# Designing a minibinder for a cyanobacterial GAF domain

The target, a GAF domain-containing protein from Cyanophyceae: MARQITGDLQQQLAVDRVVLYYFYRQWKGQVTFEALSDPKFSIFGSTGPDACFNDEYAALYLAGRVRAIADIKTEPIADCHRDFLRSIQVRANLVVPVLIPQGLWGLIVAHHCQSTRPWTEIEINAMQQGAEALALAPSIRGIREV

The starting binder, 88 residues long: SNNYFDGLGLSDKQIRAFLKVIFRLLYEAEEEGIDLNDPHALQVFVEKVMKRFLEENPDVIEDEEEMEKLLEEKEDEIKQIIKDFSNL

The two are predicted to dock like this:
């Protein structure tokens, strides 16, 4: 499911990267799935979000925040966030939360690296639908078979 | 919370290394057509994950024998984590 969701989103949005960050600790995430336009964009296993991600930013995503940045060079964002995105070749960034009853499980993130990208409502809705589908998977909610 | 690793006694660095092994090997298992819903296949896979983690990560493991003992003690929890991730 997650591999198919990230793959389908990458193709539908025609972006350079779609990744799934799983939070293994409070606000410490790791890329677990990725779909790429080119292998050179791989960030598999890398950590995120950036060093300045904190309880206040997490609360926004817990409330359903969608963060769309058409151009990291011009968007008024914290330097730590801009530096992190630049270090992984990001030019445009779209983030949606994966929300489960237990909290913020992770983030689905779309990156375009080759140019700026104004994110459309259709693309944002597609990302949110992917996150909602993932959040409904029985395994993500910790269902155990005895 | 949603932290599968609570109570396993792993440091943040060890969790990151463990996750990287898990997801790399899950990718390989899918490419090979291995059905991790089969209990035997899952057991073999879990043992492979634990062995690969120990082999590839000497820099985050101070005592390999103690880590191996910890992984064996928590094997049921680790198996459930891997099964859950395999069905994502």
């Amino acid at each position: 499911m997650a591999r198919q969701i990230t793959g389908d989103l990458q193709q539908q949005l025609a972006v350079d990267r779609v990744v799934l960050y799983y939070f293994y600790r409070q606000w410490k995430g790791q890329v677990t799935f990725e779909a790429l336009s080119d292998p050179k964009f791989s960030i598999f296993g890398s950590t995120g979000p950036d060093a300045c991600f904190n309880d206040e930013y997490a609360a926004l995503y817990l409330a359903g925040r969608v963060r769309a940045i058409a151009d990291i060079k011009t968007e008024p964002i914290a330097d730590c966030h801009r530096d992190f995105l630049r270090s992984i070749q990001v030019r445009a960034n779209l983030v949606v939360p994966v929300l489960i009853p237990q909290g913020l499980w992770g983030l689905i993130v779309a990156h375009h690296c080759q140019s700026t990208r104004p994110w459309t409502e259709i693309e944002i809705n597609a990302m949110q639908q992917g996150a909602e589908a993932l959040a409904l998977a029985p395994s993500i909610r910790g269902i155990r078979e005895v | 919370s949603n932290n599968y690793f609570d109570g396993l006694g792993l440091s943040d660095k060890q969790i990151r290394a463990f996750l990287k092994v898990i997801f790399r090997l899950l990718y390989e298992a899918e490419e090979e057509g291995i059905d991790l819903n089969d209990p035997h296949a899952l057991q073999v896979f879990v043992e492979k994950v634990m062995k690969r983690f120990l082999e590839e990560n000497p820099d985050v493991i101070e005592d390999e024998e103690e880590m191996e003992k910890l992984l064996e003690e928590k094997e049921d929890e680790i198996k459930q984590i891997i099964k859950d991730f395999s069905n994502l």

The site centres on target strands bearing Tyr22, Tyr24, Phe33 and Trp105. Around them lie Arg3, Arg25, a loop containing Phe44, and a helix containing Ser139 and Ile140. The binder lays its first helix across this surface, with further contacts from both ends of its chain.

Every structure and every change in binding here is predicted, not measured. Each mutant is built from and compared with the reference, the best design so far, which changes only when a mutant improves on it.

## Mutant 1

Problem: Is binding predicted to be weaker or stronger with methionine in place of Tyr4 and leucine in place of Phe85?

Solution: Much weaker. In the reference, Tyr4 in the opening loop and Phe85 in the third helix both rest against target Tyr22, and Tyr4 hydrogen-bonds to the backbone of target Ser139. The mutant yields no reliable complex. Removing both rings may leave Tyr22 poorly covered, but neither mutation can be blamed individually.

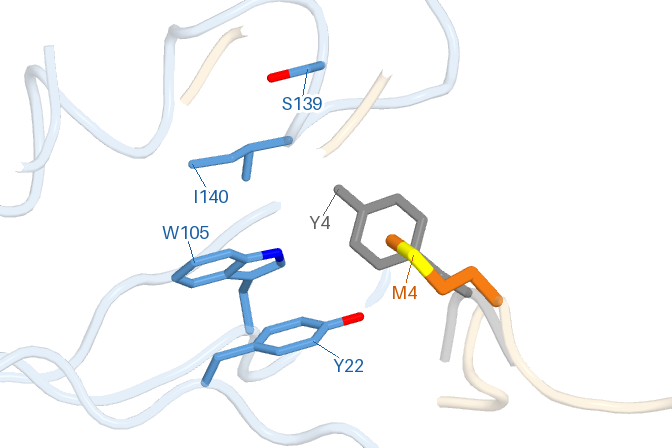
Methionine in place of Tyr4 near target Tyr22, Trp105 and Ser139, with the old side chain gray, the new one orange and target residues blue. These views use one predicted model apiece and draw its polar contacts as dashes; a bond that most other predictions lack is treated as absent in the text.

## Mutant 2

Problem: Do tyrosine in place of Phe23 and valine in place of Leu88 improve predicted binding?

Solution: No, it becomes far worse. Phe23, in the first helix, lies against target Thr32, Phe33 and Phe44, while the terminal Leu88 meets target Trp105 and Ile140. The model cannot place this mutant with confidence. Either the added hydroxyl or the shorter side chain could spoil a largely nonpolar contact.

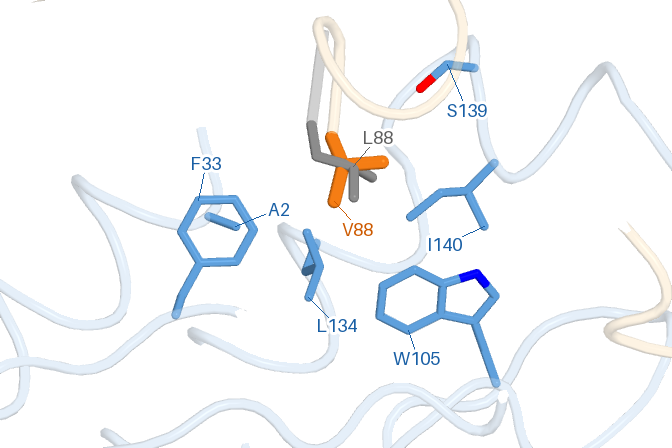
Valine in place of Leu88, with target Phe33, Trp105 and Ile140.

## Mutant 3

Problem: Would alanine in place of Leu88 disrupt binding in the model?

Solution: Yes, severely. Alanine keeps the backbone hydrogen bonds to target Met1 and Ala2 and still touches Ile140, but no longer reaches Trp105. Binder Arg24 also leaves target Phe44. New contacts with target Arg144 do not compensate, suggesting that leucine's nonpolar bulk matters.

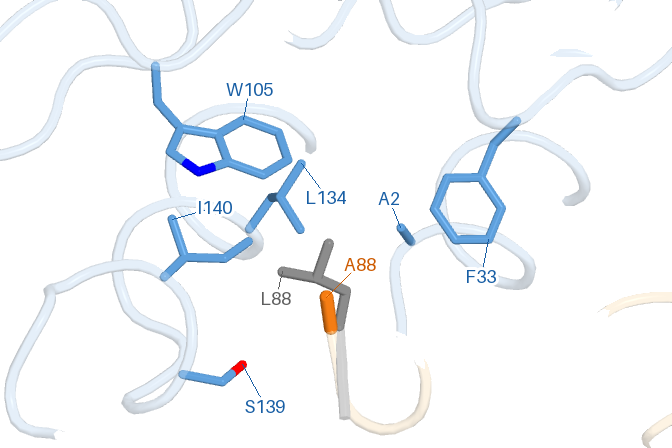
Alanine in place of Leu88, with target Ala2, Trp105 and Ile140.

## Mutant 4

Problem: Do arginine in place of Ile15 and threonine in place of Asp84 compromise predicted recognition of the target?

Solution: Yes, recognition suffers. In the first helix, Arg15 keeps isoleucine's contact with target Tyr24 and adds a hydrogen bond to its backbone, but brings positive charge close to target Arg25. In the third helix, Thr84 touches target Ser139 without the earlier backbone hydrogen bond. Repulsion is a plausible cause, though the mutations are not separated.

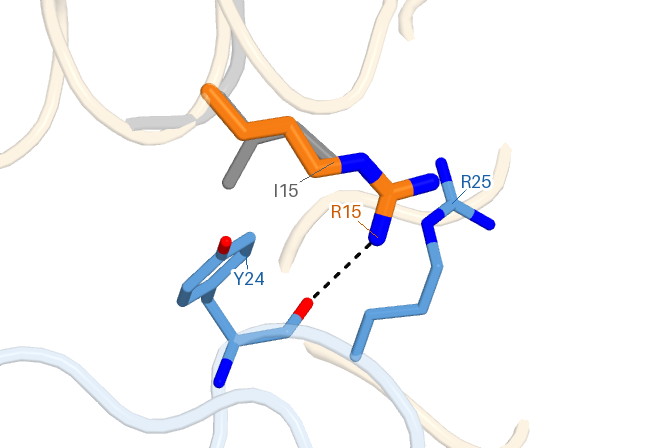
Arginine in place of Ile15, with target Tyr24 and Arg25.

## Mutant 5

Problem: Are phenylalanine in place of Lys20 and serine in place of Asn87 expected to increase affinity?

Solution: No, little change is expected. Phe20, in the first helix, lies against target Phe44 and Gly45 just as lysine does, so the ring finds no new partner. Near the chain's end, Ser87 gives up a backbone hydrogen bond to target Ser139 with no evident net cost.

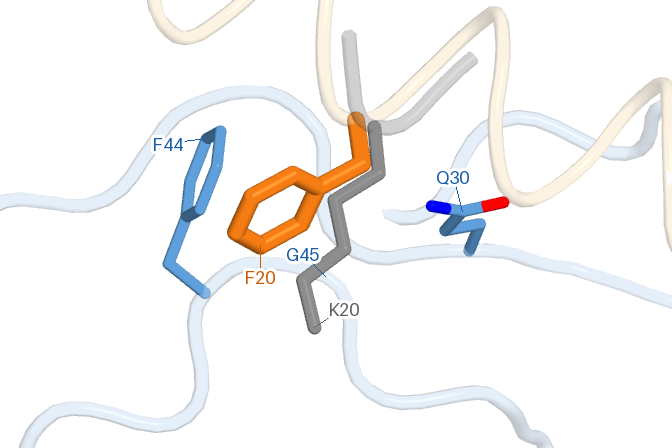
Phenylalanine in place of Lys20, with target Gln30, Phe44 and Gly45.

## Mutant 6

Problem: Is the binder predicted to be weaker or stronger with arginine in place of Leu88?

Solution: Far weaker. No dependable bound arrangement emerges. Leucine sits against target Trp105 and Ile140, and this nonpolar setting probably offers little to repay the cost of stripping water from a charged group.

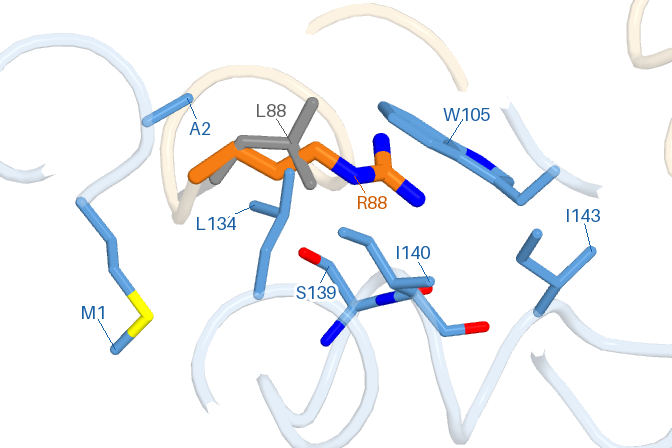
Arginine in place of Leu88, with target Trp105, Leu134 and Ile140.

## Mutant 7

Problem: Does serine in place of Asn2 make the binder bind better in the model?

Solution: No, binding stays about the same. Asn2, in the opening loop, touches target Trp105 and hydrogen-bonds to the backbone there and at Leu104. Serine merely grazes target Gln102. Those bonds appear dispensable, perhaps because water can replace them at a flexible chain end.

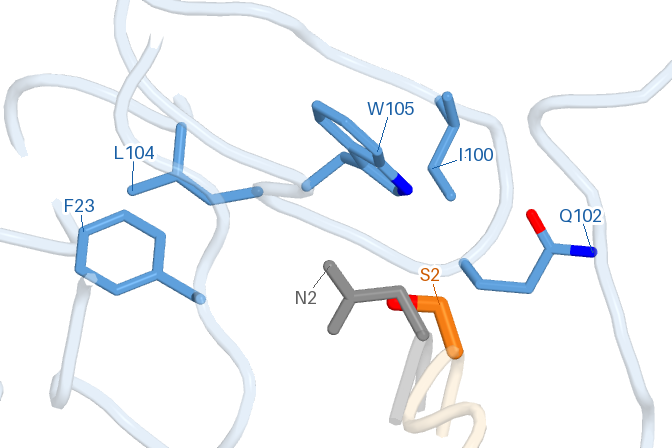
Serine in place of Asn2, with target Gln102, Leu104 and Trp105.

## Mutant 8

Problem: Would glutamate in place of Asn87 disrupt predicted binding?

Solution: No, binding looks undisturbed. The backbone hydrogen bond to target Ser139 gives way to a glancing contact, as it does with serine. Position 87 seems to contribute little, and it tolerates a negative charge.

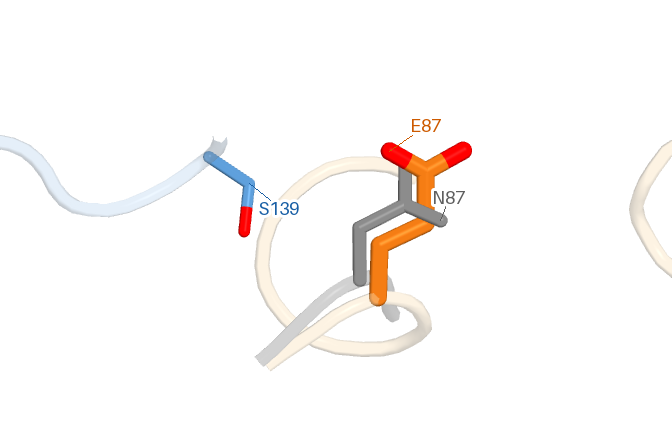
Glutamate in place of Asn87, with target Ser139.

## Mutant 9

Problem: Does histidine in place of Phe85 compromise recognition in the model?

Solution: Yes, recognition is compromised. Histidine still lies against target Tyr22 and even hydrogen-bonds to it, but binder residues 84 and 87 lose their backbone hydrogen bonds to target Ser139. The smaller, more polar ring may seat the third helix less well.

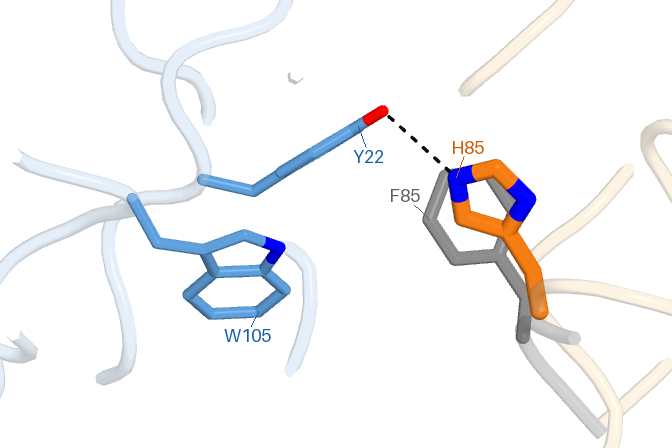
Histidine in place of Phe85, with target Tyr22 and Trp105.

## Mutant 10

Problem: Is methionine in place of Leu88 expected to increase affinity?

Solution: No, a decrease is expected, though a milder one than with alanine or arginine. Methionine keeps leucine's contacts and also reaches target Phe33, so contacts alone do not explain the loss. Leucine's branched, less flexible shape may simply fit better.

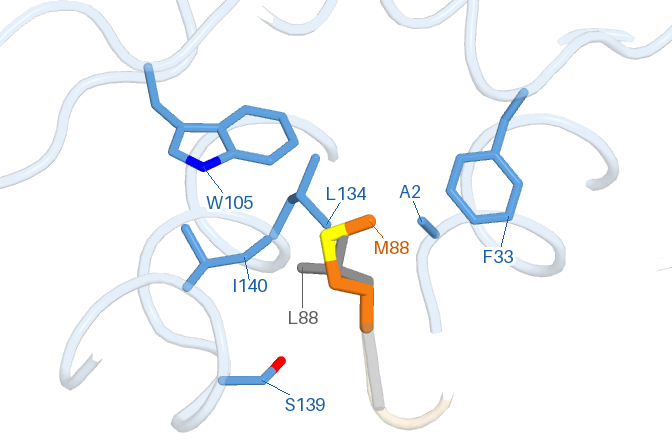
Methionine in place of Leu88, with target Phe33, Trp105 and Ile140.

## Mutant 11

Problem: Is predicted binding weaker or stronger with aspartate in place of Glu31?

Solution: Stronger. Both acids form a salt bridge from the first helix to target Arg3. With aspartate, binder Tyr27 also meets target Phe33 and Phe44 and hydrogen-bonds to the backbone of Glu34. The shorter side chain may let the helix settle closer. This mutant becomes the reference, carrying Asp31 forward.

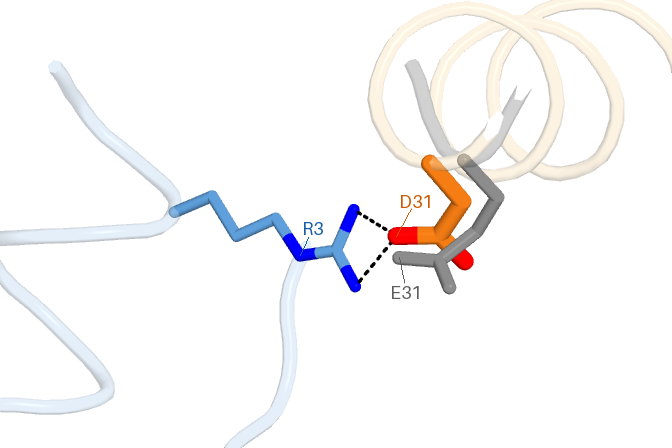
Aspartate in place of Glu31, with target Arg3.

## Mutant 12

Problem: Do lysine in place of Arg16 and tyrosine in place of Leu88 improve predicted binding?

Solution: No, it falls sharply. No credible complex is found. In the reference, Arg16 in the first helix hydrogen-bonds to target Tyr24 and touches Gln30 and Thr47. Lysine preserves its charge, whereas tyrosine puts a large ring beside target Trp105. Earlier mutants make position 88 the likelier cause, without proving it.

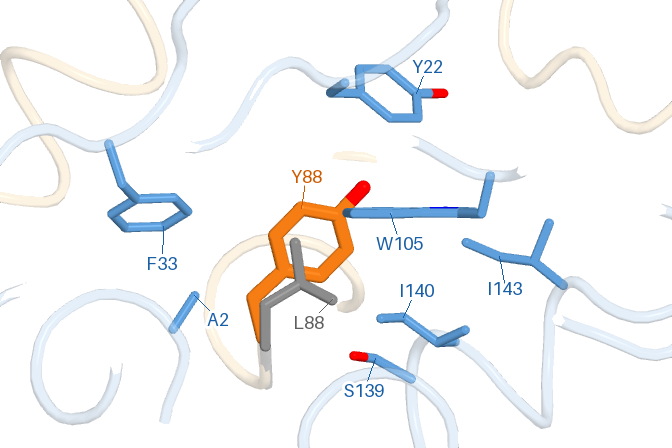
Tyrosine in place of Leu88, with target Phe33, Trp105 and Ile140.

## Mutant 13

Problem: Would lysine in place of Phe23 disrupt binding in the model?

Solution: Yes, drastically. The binder no longer has a well-defined position on the target. Phenylalanine offers a flat, nonpolar face to target Thr32, Phe33 and Phe44, and a flexible, charged chain probably cannot do the same job.

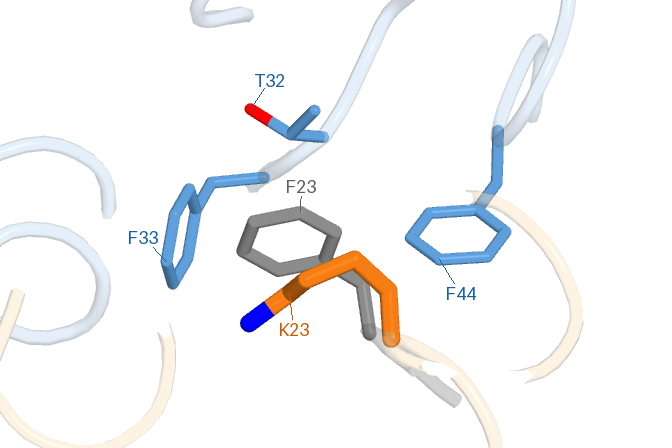
Lysine in place of Phe23, with target Thr32, Phe33 and Phe44.

## Mutant 14

Problem: Do tyrosine in place of Leu10 and glutamine in place of Leu19 compromise predicted recognition?

Solution: Yes, recognition declines. Loop position 10 only brushes target Arg25 with either residue. In the first helix, Leu19 nestles against target Tyr22, Tyr24 and Gln30; glutamine hydrogen-bonds to Gln30 but loses Tyr24. Trading nonpolar contact for a polar bond may be the cost, although Tyr10 could contribute.

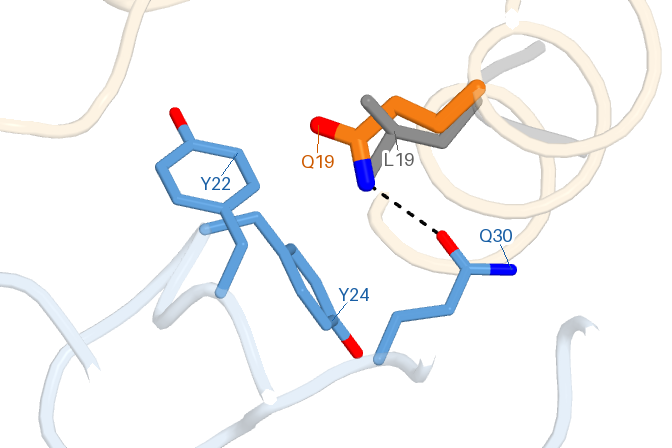
Glutamine in place of Leu19, with target Tyr22, Tyr24 and Gln30.

## Mutant 15

Problem: Are tyrosine in place of Arg16 and tyrosine in place of Asn87 expected to increase affinity?

Solution: No, a decrease is expected. Tyr16 exchanges the hydrogen bond to target Tyr24 for one to the backbone of Gly45, and Tyr87 leans on target Ser139. Meanwhile, binder Leu19 loses target Gln30, and binder Leu88 loses its backbone bond to target Ala2. Either ring might displace useful neighbours.

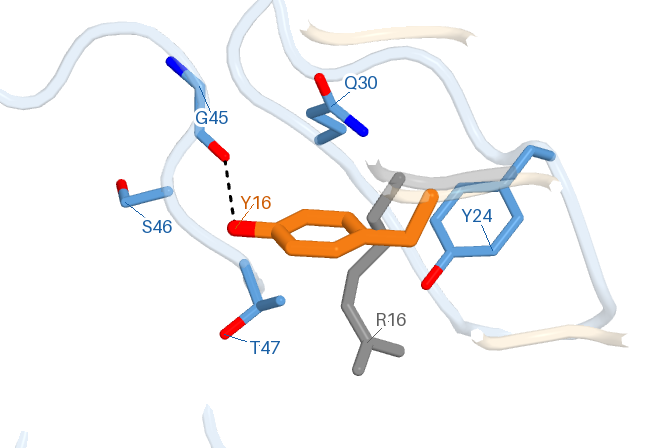
Tyrosine in place of Arg16, with target Tyr24, Gln30, Gly45 and Thr47.

## Mutant 16

Problem: Is binding predicted to be weaker or stronger with tyrosine in place of Asn3 and proline in place of Tyr4?

Solution: Stronger. Asn3 hardly reaches target Arg144 in the reference, whereas Tyr3 lies along target Tyr24, Arg25 and Gln26. Pro4 gives up tyrosine's contacts with target Ser139 and Arg144 and only skims Tyr22. The new ring may add useful packing while proline stiffens the loop, but the credit belongs to the pair. Both mutations enter the reference.

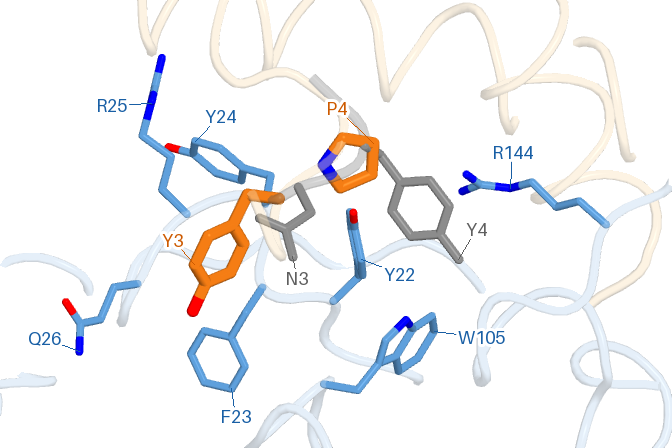
Tyrosine in place of Asn3 and proline in place of Tyr4, with target Tyr22, Tyr24, Arg25 and Gln26.

## Mutant 17

Problem: Does alanine in place of Arg16 improve predicted binding?

Solution: No, it stays about the same. Alanine retains only the backbone hydrogen bond to target Gln30, losing the side-chain contacts with Tyr24, Gln30 and Thr47. Small gains elsewhere, such as binder Phe85 reaching target Ile143, may offset this. Arginine appears dispensable despite its many partners.

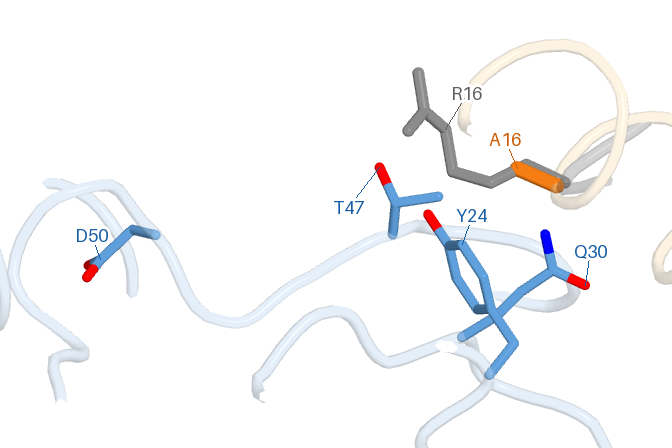
Alanine in place of Arg16, with target Tyr24, Gln30 and Thr47.

## Mutant 18

Problem: Would asparagine in place of Asp84 and alanine in place of Leu88 disrupt predicted binding?

Solution: Yes, binding is disrupted. Asn84 keeps the backbone hydrogen bond to target Ser139, and Ala88 adds another, but the contact with target Trp105 again disappears. Alanine is the likely cause. The drop is milder than in mutant 3, though both the reference and position 84 differ.

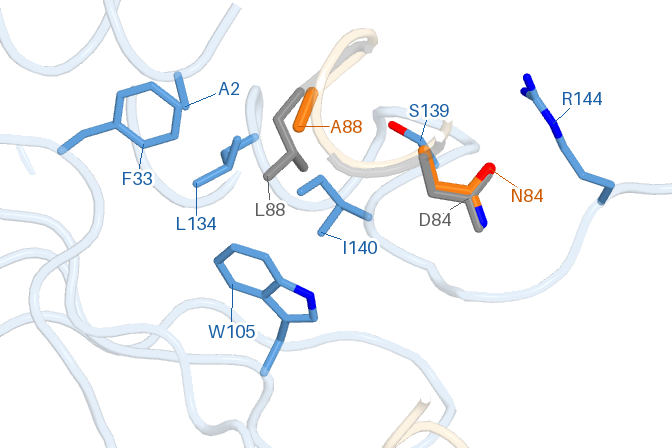
Alanine in place of Leu88 and asparagine in place of Asp84, with target Trp105, Ser139 and Ile140.

## The resulting design

The best design is mutant 16, with tyrosine in place of Asn3, proline in place of Tyr4 and aspartate in place of Glu31. Its modelled interface is confident, and it is predicted to bind far better than the starting binder.

Its sequence: SNYPFDGLGLSDKQIRAFLKVIFRLLYEAEDEGIDLNDPHALQVFVEKVMKRFLEENPDVIEDEEEMEKLLEEKEDEIKQIIKDFSNL

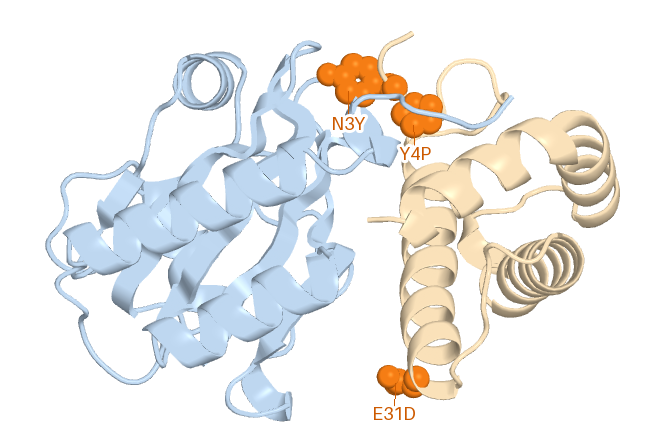
The final complex, with the target pale blue, the binder pale orange and the side chains that differ from the start as orange spheres.

## What this target wants

The predictions favor well-fitted nonpolar side chains on the target's aromatic patches: binder Phe23 against Phe33 and Phe44, Phe85 against Tyr22, and Leu88 against Trp105 and Ile140. Paired mutations suggest keeping binder Ile15 and Leu19 against target Tyr24 too.

Around this core, the favored design meets target Arg25 with Asp6 and Asp12, and target Arg3 with Glu30 and Asp31, the shorter acid being preferred at 31. Its opening loop does better with Tyr3 and Pro4 together. Binder positions 2, 16, 20 and 87 tolerate some changes, though tyrosines at both 16 and 87 are unfavorable.

The predictions argue against replacing Leu88, putting lysine at 23 or histidine at 85, and, more tentatively, placing positive charge beside target Arg25. In these models, an extra hydrogen bond does not make up for a poorer nonpolar fit.